# Fitting a minibinder to a Bacteroidota fructokinase

A tryptophan sits on one of the strands of this site, in the company of a tyrosine, several acidic and amide side chains, and aliphatic residues such as isoleucine and leucine. The target was a fructokinase from Bacteroidota, possibly just one domain of it, and the binder was a helical protein of 94 residues. All structures and binding effects described here were computed, and none was measured.

Target sequence: MVNQQMTDELLRVASENPDGFTINVNTFQPVTHGWAVALLETQNCFGREGAMKVIDVALKKTAGIVGGWNNQGDYYFDAVLIVESESEATRLGIENEQIGIYEIHTNRYKDLLT

Starting binder: SKEELKKALKKMLEELEKLLEKSNKISKEEFFEEFEKILEKNIENLEEFSENNPYIRILIRVMKMDINAVKKGSPAVLENLKHLIEVVKSLIQQ

Predicted complex (target, then binder):
């Protein structure tokens, strides 16, 4: 169940991480390994209402993993799958219509269109 | 068909490259207006290919994000145009 305290804490994490983050909202510990693949369902989620929706989706579908990303001054939230295989992450990224996927432990971004 | 899609992408690429070439010769307002018109027209043209091609659905998402950046007056709009050109070139070669 998403509550105000969890939402407030996620928004605080976002304010402290202007370049982005990947975190588990059950523990508020950062995710440090694997490929991050955002779900289509949370596309274009921003602000407090976006954060609440993303927490709800993540708790149900991505084990509580939430990512934040700054796109040209707009800060978005996503429910994020974590997978080990680049090939599986690529397939899931295309399936979820993502522009790119992110390997956390190497800081490597893979653009899926180029 | 695959031939029809490539023709649409090549026509879009020509429009984008012409806009880039004249981007420092026209006002910022003219540049934003023209970019938005190119984006809107080509989203409409590409919709018929999107049902069976996830790469086209992703391309349309990128184009919609670029429209939003134009409407907000984002300083990144020129870089968005350059990125979109690279994306379209890549899709043509598939």
């Amino acid at each position: 169940m998403v509550n105000q305290q969890m939402t407030d804490e996620l928004l605080r994490v976002a304010s402290e991480n202007p370049d982005g983050f990947t975190i588990n909202v059950n523990t508020f510990q950062p995710v440090t390994h694997g490929w991050a693949v955002a779900l289509l369902e949370t596309q274009n989620c921003f602000g407090r209402e976006g954060a609440m929706k993303v927490i709800d989706v993540a708790l149900k579908k991505t084990a509580g993993i939430v990512g934040g990303w700054n796109n040209q001054g707009d800060y978005y939230f996503d429910a994020v799958l974590i997978v080990e295989s680049e090939s599986e992450a690529t397939r899931l990224g295309i399936e979820n219509e993502q522009i790119g996927i992110y390997e956390i432990h190497t800081n490597r971004y893979k653009d899926l269109l180029t | 068909s695959k031939e029809e899609l490539k023709k649409a992408l090549k026509k879009m690429l020509e429009e984008l490259e012409k806009l880039l070439e004249k981007s420092n010769k026209i006002s910022k307002e003219e540049f934003f207006e023209e970019f938005e018109k190119i984006l809107e027209k080509n989203i409409e043209n590409l919709e018929e290919f999107s049902e069976n091609n996830p790469y086209i659905r992703i391309l349309i998402r990128v184009m919609k994000m670029d429209i939003n950046a134009v409407k907000k007056g984002s300083p990144a709009v020129l870089e968005n145009l350059k990125h979109l050109i690279e994306v379209v070139k890549s899709l043509i070669q598939q």

The binder's third helix lay against the target's Ile94, Glu97, Ile99 and Leu113, while its fourth helix reached the target's Gln72, Asp111 and Leu113. Each variant was made from the best design so far and compared with it. Replacements were always in the binder.

## 1. Position 57

The first variant had lysine in place of Arg57, a third-helix residue that rested against the target's Glu97 and formed a salt bridge with it.

With this replacement, the complex was predicted to hold together about as before. Lysine kept both interactions, suggesting that either long, positive side chain could serve the glutamate. The starting design stayed.

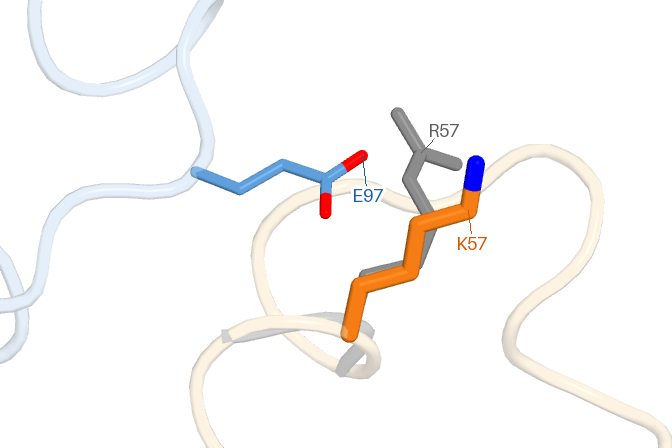
Lysine in place of Arg57 by the target's Glu97, with the old side chain gray, the new one orange and target residues blue. The close-ups each come from a single predicted structure, whose polar contacts are dashed; the text goes by what most predictions agree on, which may be fewer bonds.

## 2. Positions 58 and 65

Valine went in place of Ile58 and glutamine in place of Met65, both on the third helix. Ile58 had nestled among the target's Ile94, Glu97, Ile99 and Leu113, and Met65 had leaned on Ile99.

Relative to the best design so far, the pair weakened the predicted interaction and was dropped. The shorter valine no longer reached Ile94, and glutamine only grazed Ile99. Thinner nonpolar contact was a plausible cause, though either replacement could have been responsible.

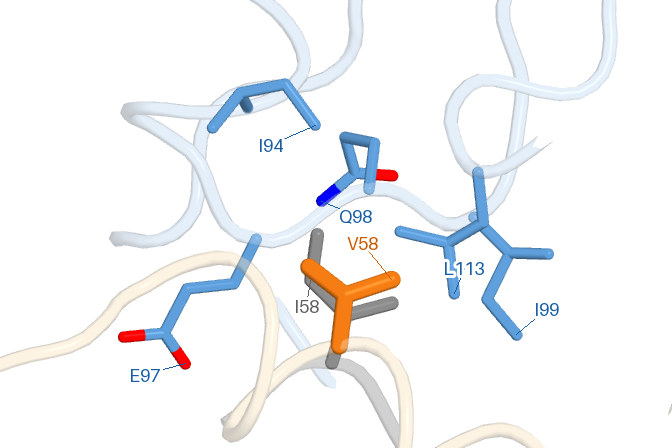
Valine in place of Ile58, with the target's Ile94, Glu97, Gln98, Ile99 and Leu113.

## 3. Positions 80 and 87

On the fourth helix, aspartate went in place of Asn80, which hydrogen-bonded to the target's Gln72, and leucine in place of Val87, which touched the target's Leu113.

With both in place, the modelled binder fell far short of the best design so far and was discarded. No reliable bound arrangement emerged, so there were no new contacts to read. An added negative charge near an acidic site or crowding by leucine might explain it.

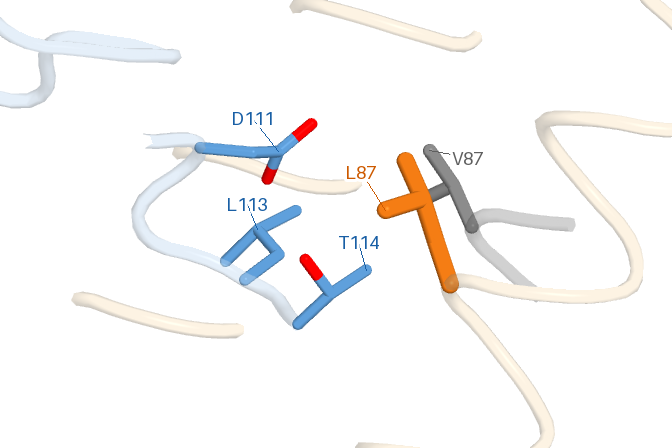
Leucine in place of Val87, with the target's Asp111, Leu113 and Thr114.

## 4. Position 61

This variant had tyrosine in place of Arg61. From the third helix, the arginine lay against the target's Gln43 and hydrogen-bonded to the backbone of its Glu97.

The prediction was for much poorer binding, with no dependable placement on the target, and arginine stayed. A rigid, neutral ring probably could not stand in for a long, flexible, positive side chain among these polar loops.

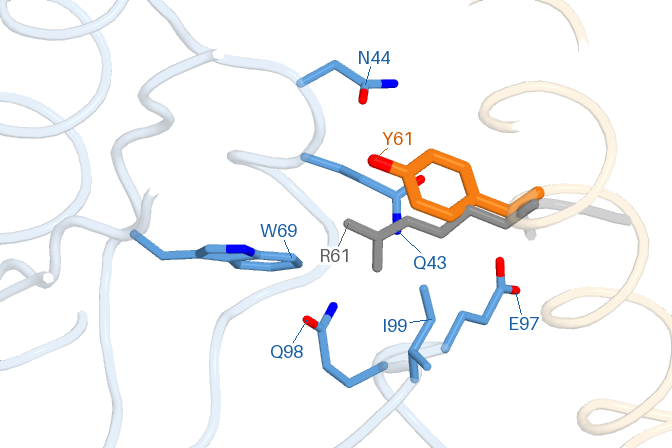
Tyrosine in place of Arg61, laid onto the earlier design's pose, with the target's Gln43, Asn44, Trp69, Glu97, Gln98 and Ile99.

## 5. Positions 59 and 69

Phenylalanine went in place of Leu59 and glycine in place of Ala69, both on the third helix. Leu59 had only brushed the target's Leu113, and Ala69 its Gln72.

Bearing these replacements, the binder was predicted to bind more strongly, and it became the best design so far. Phe59 settled against Leu113, while Gly69 still hardly met Gln72. The binder's Met65 gained contact with the target's Trp69, and its Ser74 now touched and hydrogen-bonded to Gln72. The larger ring may have filled a gap, or glycine may have let the nearby loop approach.

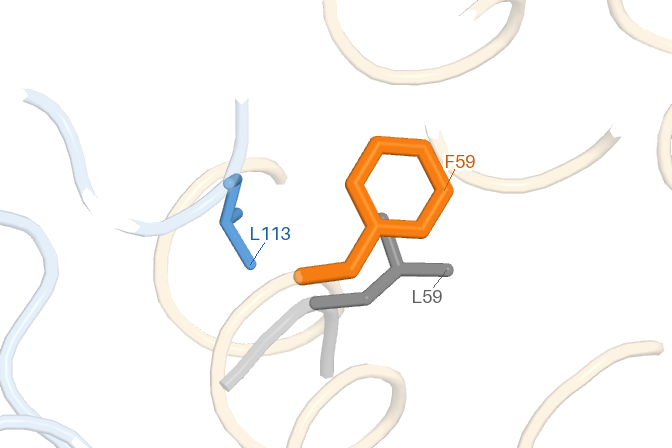
Phenylalanine in place of Leu59, next to the target's Leu113.

## 6. Positions 65 and 87

Arginine went in place of Met65, which by now touched the target's Trp69, Asn71 and Ile99. Asparagine went in place of Val87, the neighbor of the target's Leu113.

With these, the models suggested, the binder might well bind less avidly, so neither was kept. Arg65 retained only Ile99. Asn87 stayed on Leu113 and added a hydrogen bond to the target's Thr114. The binder's Arg61 regained its bond to the Glu97 backbone, but its Ser74 lost Gln72. The new bonds perhaps did not repay the cost of putting polar groups beside greasy ones.

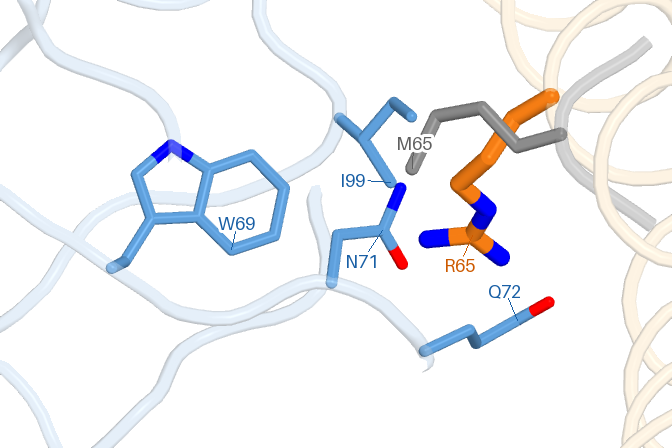
Arginine in place of Met65, with the target's Trp69, Asn71, Gln72 and Ile99.

## 7. Positions 58 and 74

Serine went in place of Ile58, then surrounded by the target's Ile94, Glu97, Gln98, Ile99 and Leu113. Threonine went in place of Ser74, the loop residue that touched and hydrogen-bonded to the target's Gln72.

Owing to this pair, the predicted complex weakened sharply, its geometry became uncertain, and the variant was set aside. A small hydroxyl side chain at 58 would likely leave a hollow in the nonpolar patch, although threonine's extra methyl could also have disturbed the loop.

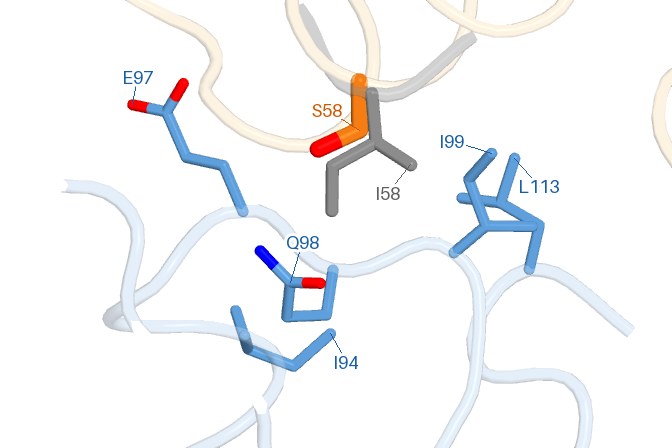
Serine in place of Ile58, laid onto the earlier design's pose, with the target's Ile94, Glu97, Gln98, Ile99 and Leu113.

## 8. Position 90

Methionine went in place of Ser90, a fourth-helix residue hydrogen-bonded to the backbone of the target's Leu113.

Against the best design so far, the computed interaction was neither clearly stronger nor weaker, and serine stayed. Methionine gave up the bond and merely skimmed Leu113 and Thr114. The binder's Tyr55 also slipped off Leu113, and its Ser74 and Asn80 lost some contact with Gln72. The contacts did not explain why this cost so little.

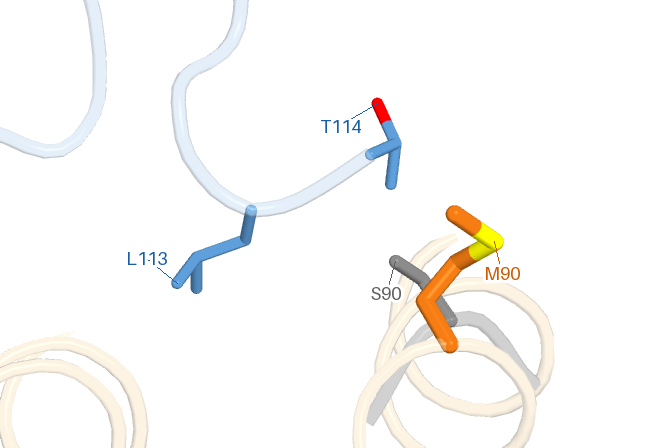
Methionine in place of Ser90, with the target's Leu113 and Thr114.

## 9. Position 65

This variant had leucine in place of Met65, which rested on the target's Trp69, Asn71 and Ile99.

With leucine in place, the modelled binder appeared to outbind the best design so far, and took over that role. Leu65 did not keep methionine's side-chain contacts, but its backbone hydrogen-bonded to the target's Gln72. That only partly explained the gain. A less flexible, helix-friendly, nonpolar residue may have seated this stretch better, which would also fit the poorer variants carrying glutamine or arginine here.

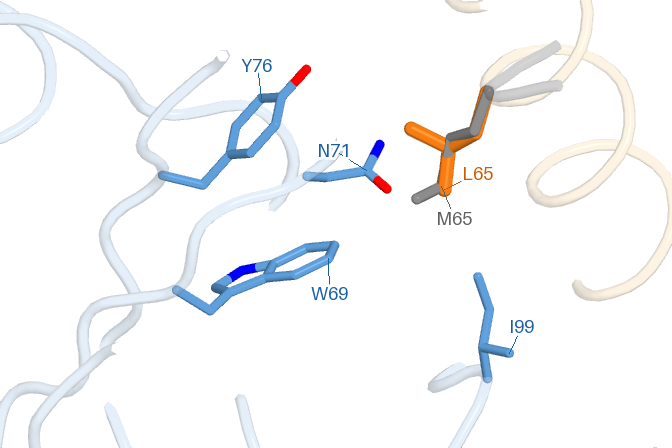
Leucine in place of Met65, with the target's Trp69, Asn71, Tyr76 and Ile99.

## 10. Position 94

Asparagine went in place of Gln94, the binder's last residue, which had no lasting contact with the target.

The binder was expected to bind about the same, and the replacement was not adopted. Asparagine found no steady partner either, so shortening this loose end probably mattered little.

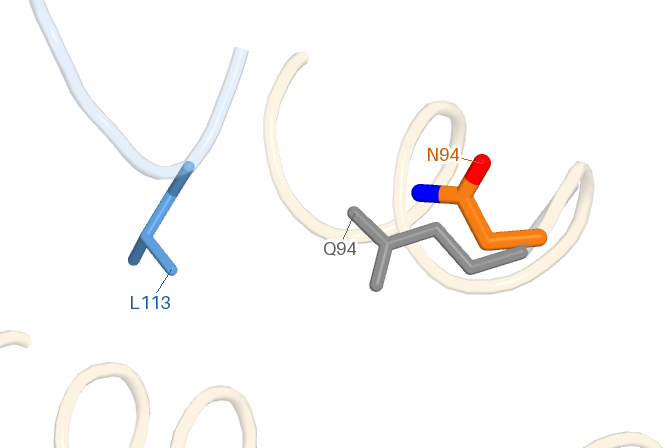
Asparagine in place of Gln94, with the target's Leu113.

## 11. Positions 54 and 83

Valine went in place of Pro54, which touched the target's Ile94 from the third helix. Tyrosine went in place of His83, which hydrogen-bonded to the target's Asp111 from the fourth.

Carrying both, the binder was predicted to bind more strongly and became the best design so far. Val54 reached Glu97 as well as Ile94, and Tyr83 kept the bond to Asp111 while also lying against it. Meanwhile the binder's Tyr55, Ile58 and Arg61 lost touch with the target's Leu113, Ile94 and Ile99, respectively. Broader contact at the replaced positions may have outweighed those losses, but neither replacement was tested alone.

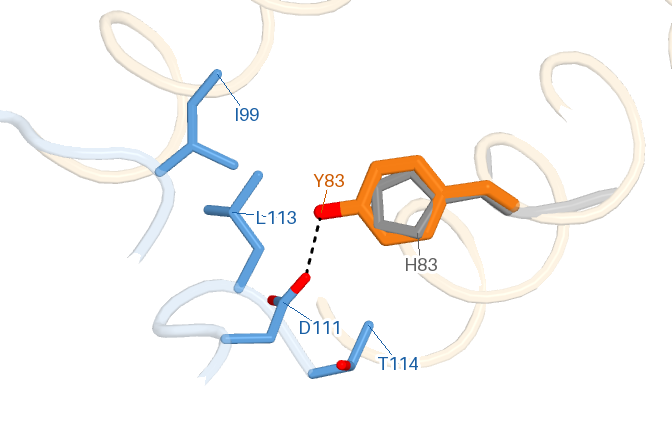
Tyrosine in place of His83, with the target's Ile99, Asp111, Leu113 and Thr114.

## 12. Position 80

Arginine went in place of Asn80, a hydrogen-bond partner of the target's Gln72.

With arginine, the prediction was that the binder might well bind just as before, and asparagine stayed. Arg80 lay against Gln72 without the bond. The binder's Asp66 picked up a hydrogen bond to Gln72, while its Leu65 lost one and met the target's Tyr76. The flexible glutamine seemed able to trade partners.

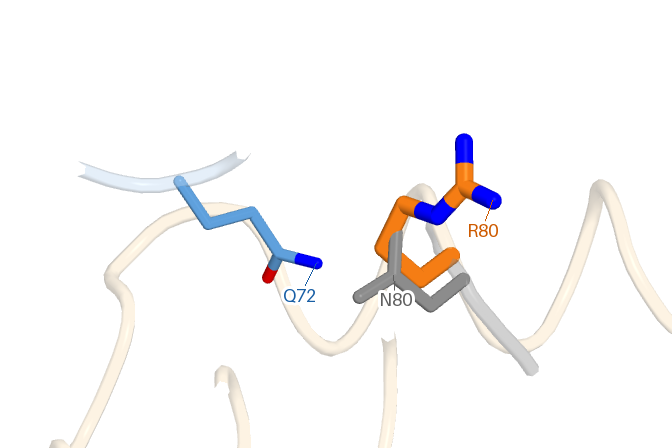
Arginine in place of Asn80, beside the target's Gln72.

## 13. Positions 58 and 61

Tyrosine went in place of Ile58, which contacted the target's Glu97, Gln98, Ile99 and Leu113. Lysine went in place of Arg61, which lay against the target's Gln43.

Owing to these replacements, the computed complex weakened greatly, with no trustworthy binding geometry, and both were dropped. Tyrosine may have been too bulky for isoleucine's niche, or lysine may have lacked arginine's reach and broad bonding tip.

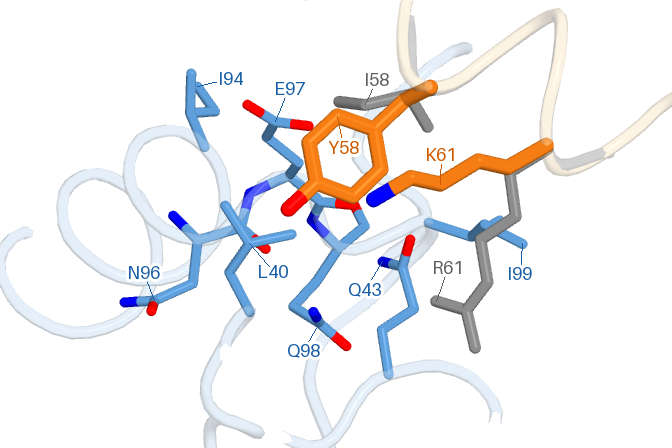
Tyrosine in place of Ile58 and lysine in place of Arg61, laid onto the earlier design's pose, with the target's Leu40, Gln43, Ile94, Asn96, Glu97, Gln98 and Ile99.

## 14. Positions 87 and 90

Alanine went in place of Val87 and asparagine in place of Ser90. The valine had touched the target's Leu113, and the serine had hydrogen-bonded to its backbone.

Relative to the best design so far, the pair left the predicted interaction about level and was not kept. Ala87 only grazed Leu113 and Thr114, while Asn90 preserved the bond. The binder's Phe59, Arg61 and Tyr83 gained contact with the target's Leu113, Ile99 and Thr114, respectively, possibly making up for the smaller side chain.

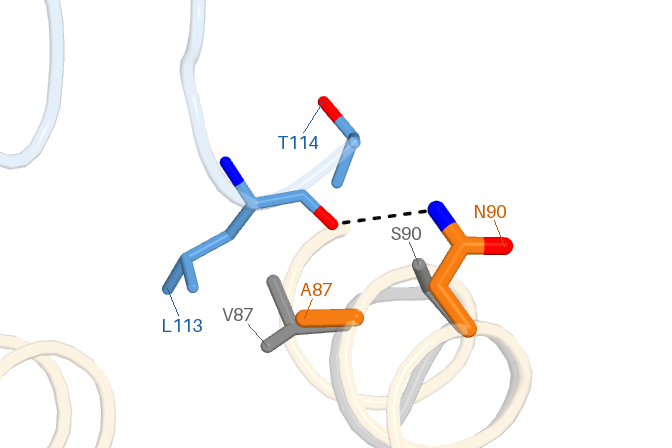
Asparagine in place of Ser90 and alanine in place of Val87, with the target's Leu113 and Thr114.

## 15. Position 87

Here alanine went in place of Val87 alone, trimming the side chain that met the target's Leu113.

With alanine in place, the modelled binder appeared to match the best design so far, which was retained. Ala87 again made scant contact, while the binder's Tyr55 reached Leu113 and its Tyr83 reached Thr114. Neighbors apparently could cover for valine's missing methyl groups.

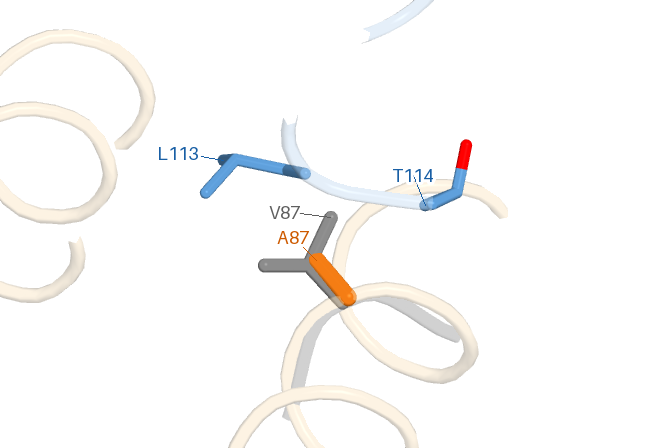
Alanine in place of Val87, with the target's Leu113 and Thr114.

## 16. Positions 57 and 68

Alanine went in place of Arg57, which touched and formed a salt bridge with the target's Glu97. Aspartate went in place of Asn68, a third-helix residue hydrogen-bonded to the target's Asp74.

The binder was predicted to bind far worse, without a credible docked position, and the pair was rejected. Alanine could not form the salt bridge, and aspartate would have faced another negative charge. Either could plausibly have done the damage.

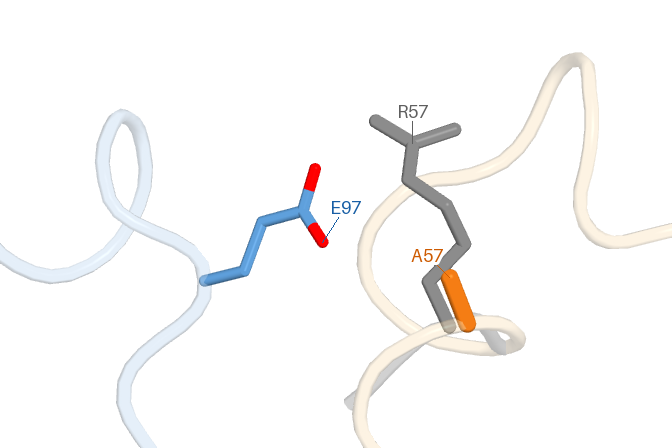
Alanine in place of Arg57, laid onto the earlier design's pose, with the target's Glu97.

## The resulting design

The best design overall was variant 11, which had accumulated Val54, Phe59, Leu65, Gly69 and Tyr83. It was predicted to bind far better than the starting design, with a confidently modelled interface.

Final binder: SKEELKKALKKMLEELEKLLEKSNKISKEEFFEEFEKILEKNIENLEEFSENNVYIRIFIRVMKLDINGVKKGSPAVLENLKYLIEVVKSLIQQ

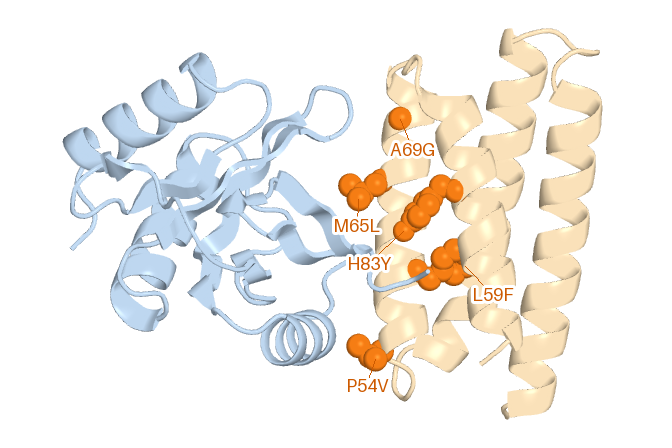
The whole final complex, with the target pale blue, the binder pale orange and side chains that differ from the start as orange spheres.

## What this target wants

The predictions favored a nonpolar center against the target's Ile94, Ile99 and Leu113, supplied by the binder's Val54, Ile58 and Val62. Every variant that changed Ile58 fared worse, though each carried a second replacement. Leucine at 65 was the only replacement to improve predicted binding on its own. Phe59 with Gly69, and Val54 with Tyr83, earned their places as pairs.

Around that center, they favored polar partners matched to an acidic surface: arginine or lysine at binder position 57 for the target's Glu97, Asn68 and Lys72 for its Asp74, and Tyr83 for its Asp111. The binder's Arg61 was best left beside the target's Gln43, while Ser74, Asn80 and the Leu65 backbone bonded to the target's Gln72. Binder positions 90 and 94 were forgiving, 80 accepted arginine, and 87 accepted alanine.

The clearest thing to avoid was tyrosine at 61. On the weaker evidence of paired replacements, the predictions also argued against shrinking or enlarging Ile58, putting polar side chains at 65, using leucine or asparagine at 87, removing the positive charge at 57, and adding aspartate at 68 or 80.